# Fitting a minibinder to a CheX-like domain

This site poses a mixed chemical problem: greasy and aromatic side chains lie among charged ones, and a binder must cover the former while accommodating the latter. The target is a chemotaxis phosphatase CheX-like domain-containing protein from Caballeronia, and the minibinder has 68 residues.

Target sequence: MITEDATRSIEQIFEQAAGSRLCPRGYAAVEVTQIDMARHREMLQPHALVLTISSLTFRLLFVLHYADDEATRACYLGTDRDQPLSDVLMELVNLCCGSMNQQLVVHFPDLGMSTPYALSSRCIDFIGELKPDHVWAYELRAGEAARLGVTLCVCAKAAVDFTAGDMAEQGEGELELF

Starting binder: MKVILNVFAEDKLHTVEVEVDDEEETVEIEFEVEGNKFSVEVNLGYYFSDALVKSGDVPALILIRVED

Predicted complex (target, then binder):
Amino acid sequence: MITEDATRSIEQIFEQAAGSRLCPRGYAAVEVTQIDMARHREMLQPHALVLTISSLTFRLLFVLHYADDEATRACYLGTDRDQPLSDVLMELVNLCCGSMNQQLVVHFPDLGMSTPYALSSRCIDFIGELKPDHVWAYELRAGEAARLGVTLCVCAKAAVDFTAGDMAEQGEGELELF
Amino acid sequence: MKVILNVFAEDKLHTVEVEVDDEEETVEIEFEVEGNKFSVEVNLGYYFSDALVKSGDVPALILIRVED
């Protein structure tokens, strides 16, 4: 089970990390928009890069969806066309999830990250077999032409409840007096 | 105790369920999907874990869930 506060906190953490870390060189930021799952499936790009952030009692699954097309290559490779697009995006996913992990580990100190894995986006057709407590879908836009998708999925054995940005509250409750 | 393996390989999902003795902290699970034999080591102290493994040149992502 995941609380409403934790749901909102994961959204904040992801949206902040994705906006900066999934941004191509030369861009100020990536535009991040939460979409419903039906629209996400209609727009699903064919390739997936998967990374997990896990504790003893929950898993957060991160799936980047992309197409190896000219718009995406131009945006993320620029003039470096000899480098595989998947390698560049794997590095960006790793940086994005690393940023998310840094914010999450404050609340869940037992967290670990996997390395990214390349799959077909068809993997999300079976997301229900993971028995998720919550699933998010996002569209990411870089400039006018390049689009990426993200699926986030949380599975929890124990309740996931936290509020992002509340680092100072433990042991210092009196400091909230003004 | 039951271990659920969600195996993503070759654009397909396979689910493997294995009964294990809960007296061990770590178990090695061998399984076969579509002619590919895989082996994964599972720490039973974690409800969720994952592994990247290979059978020859065939990679698989395994998402692991432990149920009692």

Structures and binding outcomes alike are computed, not measured. Replacements always refer to the binder, and each variant is compared with the baseline, the best design so far.

## 1. L13F

Binder Leu13, on strand 2, rests against target Phe126 and Glu129. Does L13F favour or disfavour binding?

It favours predicted binding and becomes the baseline. Phe13 meets the same helix residues, and its broader ring probably covers Phe126 better, although binder Thr15 loses its hydrogen bond to Glu129.

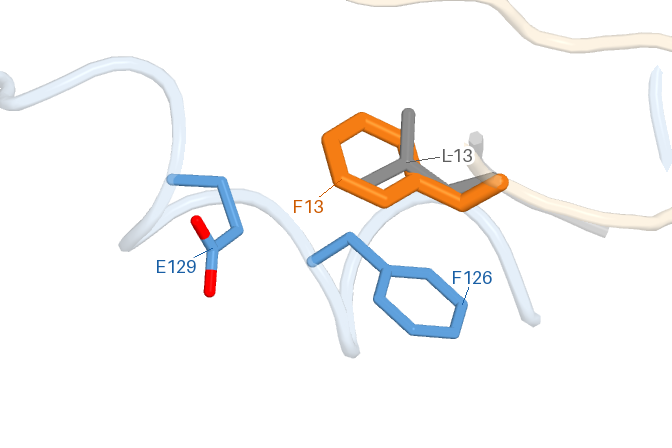
L13F beside target Phe126 and Glu129, with the old side chain gray, the new one orange and target residues blue. Each close-up shows one of several predicted models, with close polar atoms joined by dashes; a bond that most other predictions lack is treated as absent in the text.

## 2. L61Y

Binder Leu61, on strand 6, touches target Val50 and Tyr117. Would L61Y make binding worse or better?

Worse, by prediction, so leucine stays. Tyr61 keeps those partners and adds target Leu119; the contacts do not explain the decline.

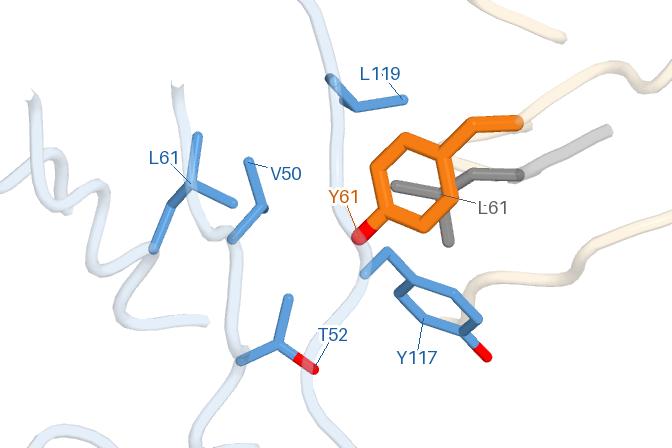
L61Y with target Val50, Tyr117 and Leu119.

## 3. N6V+Y47W+D50Q+L63Q

Binder Asn6 and Leu63 touch target Leu130, while Asp50 hydrogen-bonds to target Thr52. Binder Tyr47 meets target Thr57 and Lys157 and makes a backbone hydrogen bond with Leu56. Is this variant likely to gain or lose affinity?

It is predicted to lose heavily, with no reliable placement on the target. Polar glutamine may suit Leu130 poorly, but no replacement is isolated.

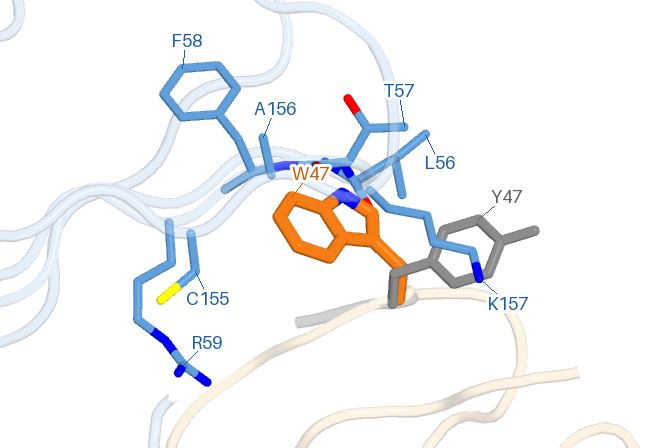
Y47W, overlaid on the earlier pose, near target Leu56, Thr57 and Lys157.

## 4. F8S+F13L+Y47D+L63W

Binder Phe8, on strand 1, covers target Leu119 and Cys123; Phe13, Tyr47 and Leu63 meet target Phe126, Lys157 and Leu130 respectively. What is the call: keep, cut or indifferent?

Cut; predicted binding is far worse, and the docking is uncertain. Stripping several aromatic rings plausibly removes too much contact surface.

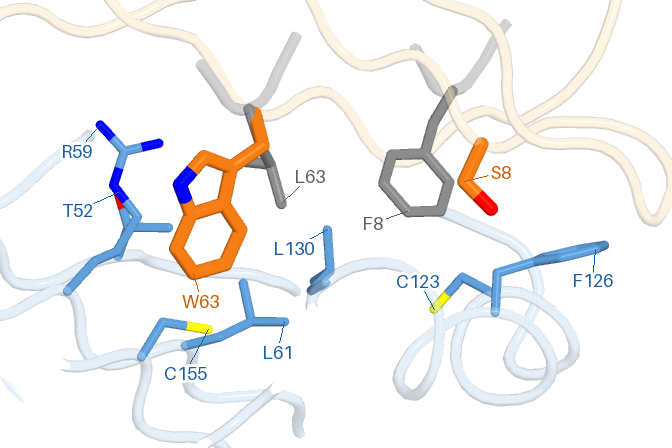
L63W and F8S with target Arg59, Cys123 and Leu130.

## 5. F13L+Y47F+D50S+R65Q

Binder Phe13, Tyr47, Asp50 and Arg65 contact target Phe126, Lys157, Thr52 and Lys131 respectively. True or false: this variant binds less tightly than the baseline?

True, and by a wide predicted margin. Leu13 and Ser50 keep their partners, but Gln65 only grazes target Arg59. Backbone hydrogen bonds from binder Ser49 to Arg59 and from position 47 to target Leu56 disappear, suggesting looser pairing of the chains.

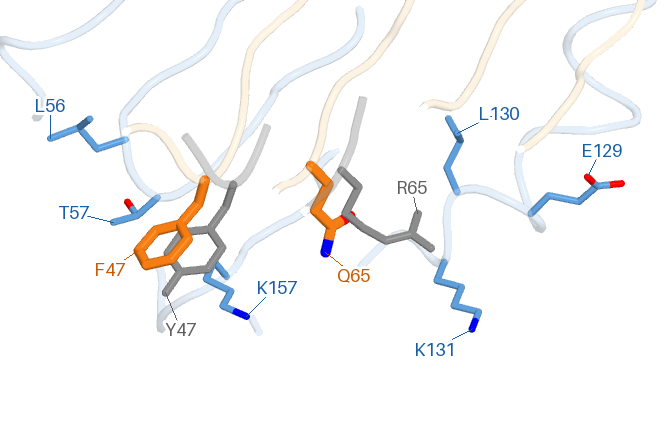
Y47F and R65Q near target Leu56, Lys131 and Lys157.

## 6. N6F+F8M+D11S+S49T

Binder Asn6 touches target Leu130, Phe8 covers Leu119 and Cys123, Asp11 brushes Ser120, and Ser49's backbone bonds to Arg59. Does this combination favour binding?

It strongly disfavours modelled binding. Phe6 adds target Glu129, and Ser11 and Thr49 preserve the old contacts. Met8 loses Cys123, perhaps because a flexible chain fills that space less well than a ring, though the other replacements may contribute.

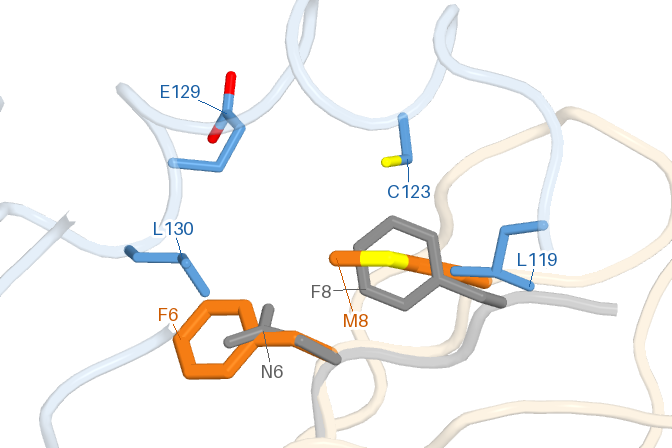
F8M and N6F with target Leu119, Cys123, Glu129 and Leu130.

## 7. Y47K

Binder Tyr47 sits in a loop against target Thr57 and Lys157. Would lysine here be better or worse?

Far worse, according to the prediction. Lys47 keeps the backbone bond to target Leu56 and touches Leu56 and Lys157. Binder Arg65 also approaches Lys157, so crowded positive charge may outweigh a new salt bridge from binder Glu67 to that lysine.

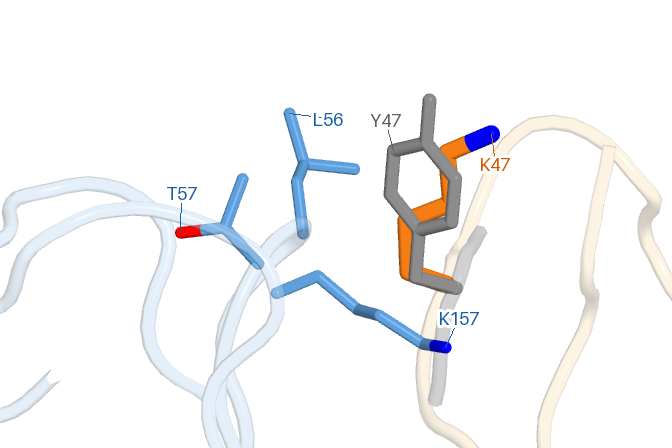
Y47K with target Leu56, Thr57 and Lys157.

## 8. L63D

Binder Leu63, on strand 6, lies against target Leu130. Is L63D likely to gain or lose affinity?

A large loss is expected, and the binder finds no dependable position. Aspartate probably sacrifices hydrophobic contact while placing a charge where shedding water is costly.

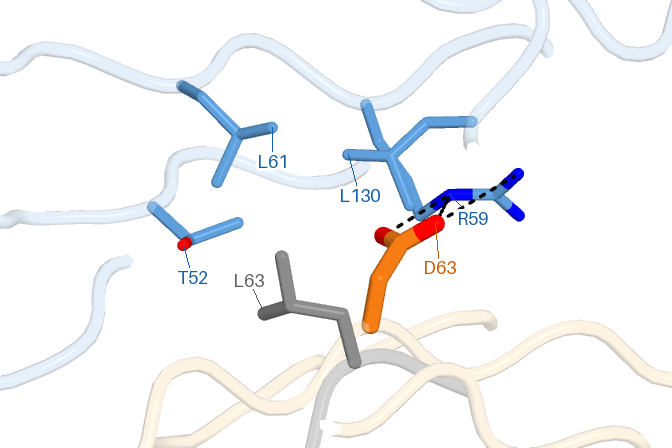
L63D near target Arg59, Leu61 and Leu130.

## 9. N6H+Y46L+Y47H+L52P

Binder Asn6, Tyr46, Tyr47 and Leu52 touch target Leu130, Leu56, Lys157 and Tyr117 respectively. Keep, cut or indifferent?

Keep; predicted binding improves, and all four replacements enter the baseline. His6, His47 and Pro52 retain those partners, while Leu46 only skims Leu56 and position 47 loses its backbone bond. Rings at 6 and 52 may fit more snugly, but the contacts offer no clear explanation.

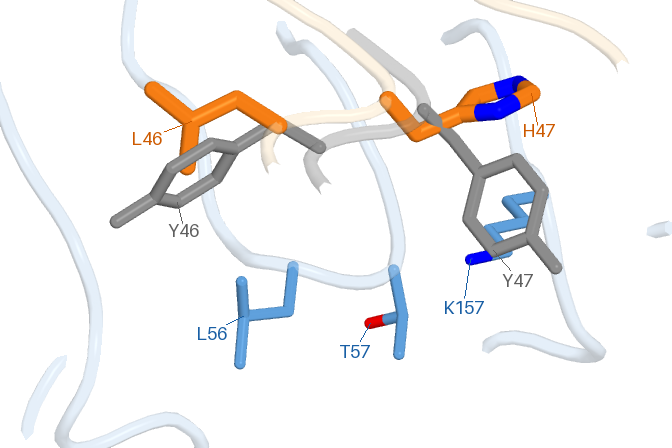
Y47H and Y46L with target Leu56, Thr57 and Lys157.

## 10. H47Y

Binder His47 leans on target Lys157. True or false: restoring tyrosine weakens binding?

False; predicted binding is roughly equal, and histidine stays. Tyr47 also meets Lys157, so either ring seems adequate. The previous gain therefore probably owes little to Y47H.

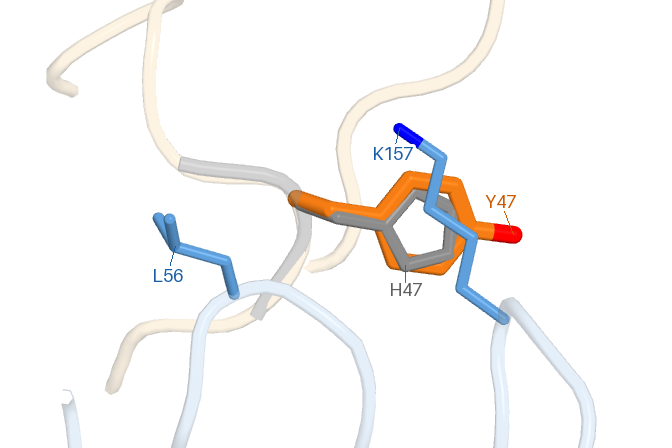
H47Y beside target Leu56 and Lys157.

## 11. H6E+F13L+H47Y+P59E

Binder His6 touches target Leu130, Phe13 covers Phe126, His47 meets Lys157, and Pro59 grazes Tyr117. Is this set favourable for binding?

It is predicted to be strongly unfavourable. Glu6 brings negative charge close to target Glu129, Leu13 offers Phe126 less surface, and Glu59 has no lasting contact. With H47Y neutral alone, positions 6 and 13 are plausible causes.

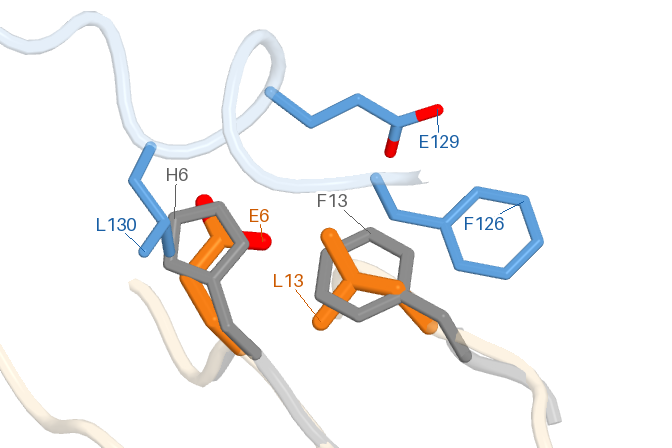
F13L and H6E with target Phe126, Glu129 and Leu130.

## 12. K12D+T15I+G45R+L61Y

Binder Lys12 and Gly45 have no stable partners, Thr15 brushes target Glu129, and Leu61 touches target Val50 and Tyr117. Would these replacements make binding worse or better?

Better, as modelled, and this becomes the baseline. Ile15 settles against Glu129, Tyr61 trades Val50 for target Leu119, Arg45 skims target Leu56, and Asp12 remains unengaged. Binder His6 gains a hydrogen bond to Glu129's backbone, and Asp11 to target Ser120. Since L61Y alone hurt earlier, the benefit may come from its companions or the changed setting.

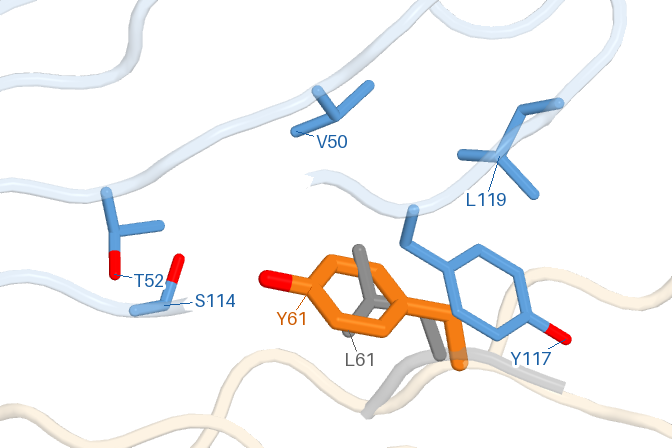
L61Y with target Val50, Tyr117 and Leu119.

## 13. F8A+P52E+Y61L+I64S

Binder Phe8 covers target Leu119 and Cys123, Pro52 and Tyr61 touch Tyr117, and Ile64's backbone bonds to Arg59. Is affinity likely to rise or fall?

It is predicted to fall sharply, without a trustworthy binding arrangement. Alanine could leave a gap at position 8, and glutamate may suit Tyr117's ring poorly; their effects cannot be separated.

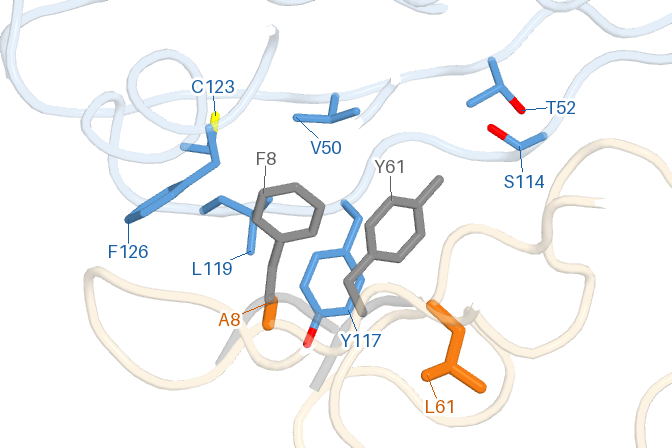
F8A and Y61L, overlaid on the earlier pose, near target Tyr117, Leu119 and Cys123.

## 14. H6E+F13L+P52F+P59D

Binder His6 bonds to target Glu129's backbone, Phe13 covers Phe126, Pro52 touches Tyr117, and Pro59 grazes it. Keep, cut or indifferent?

Cut; modelled binding worsens greatly. Leu13 and Phe52 keep their partners, while Asp59 loses touch. Glu6 forms a salt bridge with target Arg59, but hydrogen bonds from binder positions 6, 49 and 50 disappear. The new charge pair apparently cannot offset the losses.

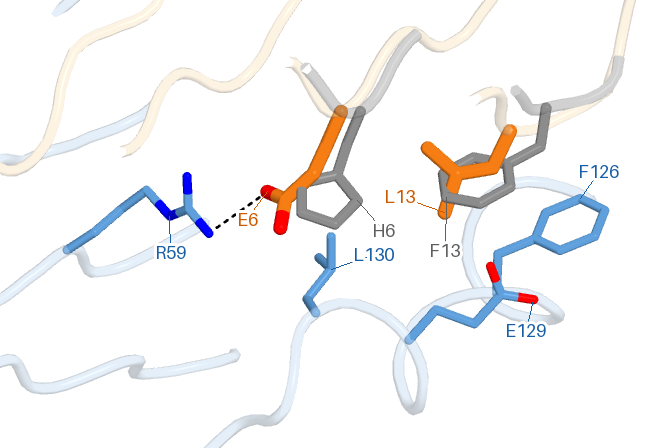
H6E and F13L with target Arg59, Phe126, Glu129 and Leu130.

## 15. F8Y+R45E+D50M+L63I

Binder Phe8 covers target Leu119 and Cys123, Arg45 skims Leu56, and Asp50 bonds to Thr52. Binder Leu63 nestles among target Arg59, Leu61 and Leu130. True or false: this variant binds less tightly?

True; the predicted drop is large and the placement unreliable. Methionine cannot reproduce aspartate's hydrogen bonding, and the added hydroxyl or altered branching may also fit poorly.

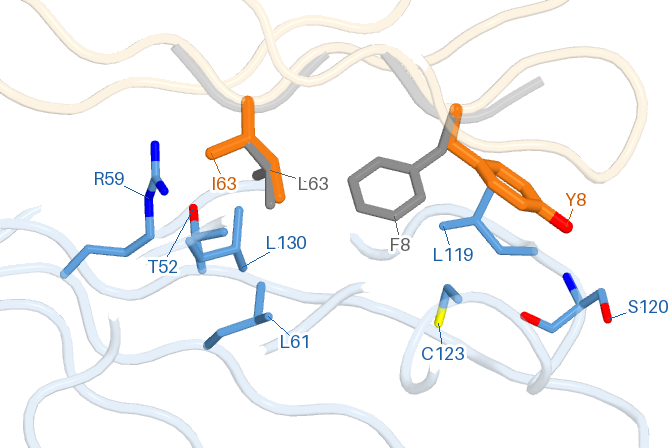
F8Y and L63I, overlaid on the earlier pose, near target Leu61, Leu119, Cys123 and Leu130.

## 16. E10Q+D11E+Y61D+L63R

Binder Glu10 brushes target Ser120 and Asp11 bonds to it; Tyr61 covers target Tyr117 and Leu119, and Leu63 meets Arg59 and Leu130. Do these replacements favour binding?

They heavily disfavour predicted binding, leaving no credible docking. Charges at 61 and 63 probably spoil hydrophobic contacts, and Arg63 could repel target Arg59.

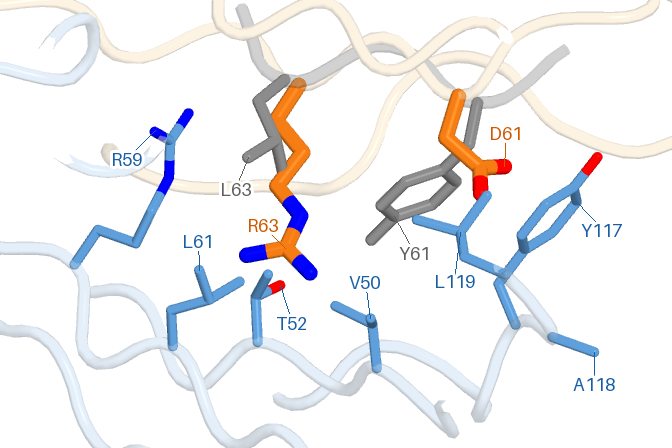
L63R and Y61D, overlaid on the earlier pose, near target Arg59, Tyr117 and Leu130.

## 17. P59E

Binder Pro59, on strand 6, only grazes target Tyr117. Would glutamate be worse or better?

Neither, by prediction, so proline stays. Glu59 makes similarly slight contact, suggesting a peripheral position that tolerates charge. This strengthens the suspicion of H6E and F13L in variant 11.

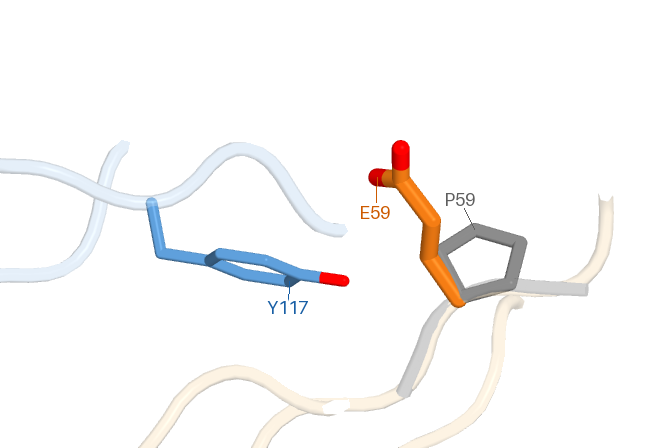
P59E beside target Tyr117.

## 18. A9L+H47Y+P59E+Y61L

Binder Ala9 has no regular partner, His47 meets target Lys157, Pro59 grazes Tyr117, and Tyr61 covers Tyr117 and Leu119. Is affinity likely to rise or fall?

Predicted affinity holds, and the baseline stands. Leu9 stays unengaged, while Tyr47 and Glu59 keep the old partners. Binder Leu61 reaches target Val50, Tyr117 and Leu119, so tyrosine appears dispensable here.

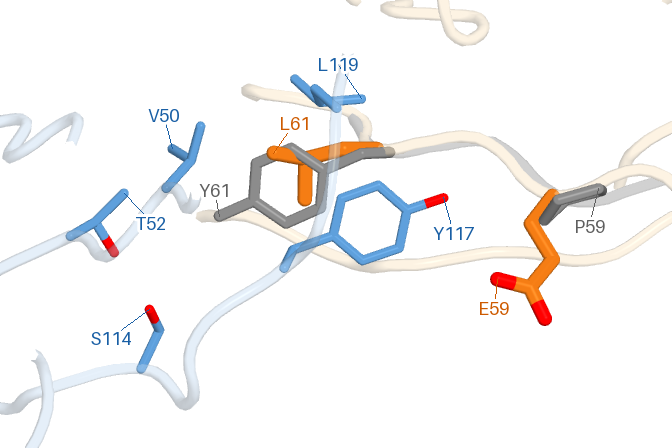
Y61L and P59E with target Val50, Tyr117 and Leu119.

## What the target wants

The best design is variant 12, carrying N6H+K12D+L13F+T15I+G45R+Y46L+Y47H+L52P+L61Y. It is predicted to bind far better than the start, with a confidently modelled interface.

Final binder: MKVILHVFAEDDFHIVEVEVDDEEETVEIEFEVEGNKFSVEVNLRLHFSDAPVKSGDVPAYILIRVED

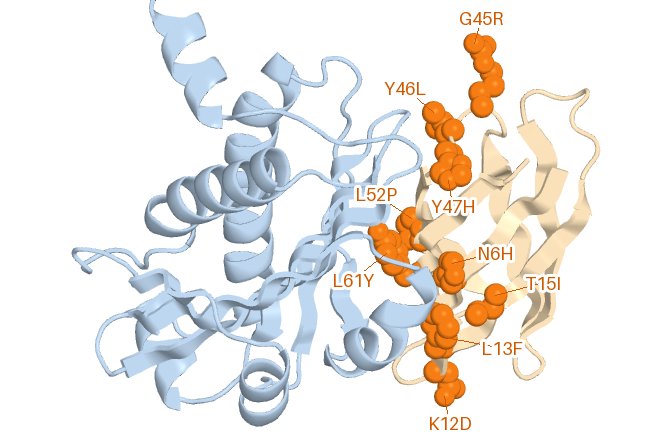
The final complex, with the target pale blue, the binder pale orange and side chains that differ from the start as orange spheres.

The predictions favour hydrophobic coverage by the binder: Phe13 against target Phe126, Leu63 against Leu130, and probably Phe8 over Leu119 and Cys123, although position 8 never changes alone. Binder Phe48, never replaced, covers target Phe58, Arg59, Cys155 and Ala156. Near target Tyr117, the final design uses Pro52, and position 61 accepts leucine or tyrosine depending on its setting. Position 47 takes histidine or tyrosine beside target Lys157.

The favoured design also keeps backbone hydrogen bonds from binder Ser49 and Ile64 to target Arg59, along with bonds from His6, Asp11 and Asp50 to target Glu129, Ser120 and Thr52 respectively.

The predictions argue most directly against lysine at binder position 47, aspartate at 63 and a return to leucine at 13. Glutamate at 6 and small side chains at 8 are also suspect, though only from combined replacements.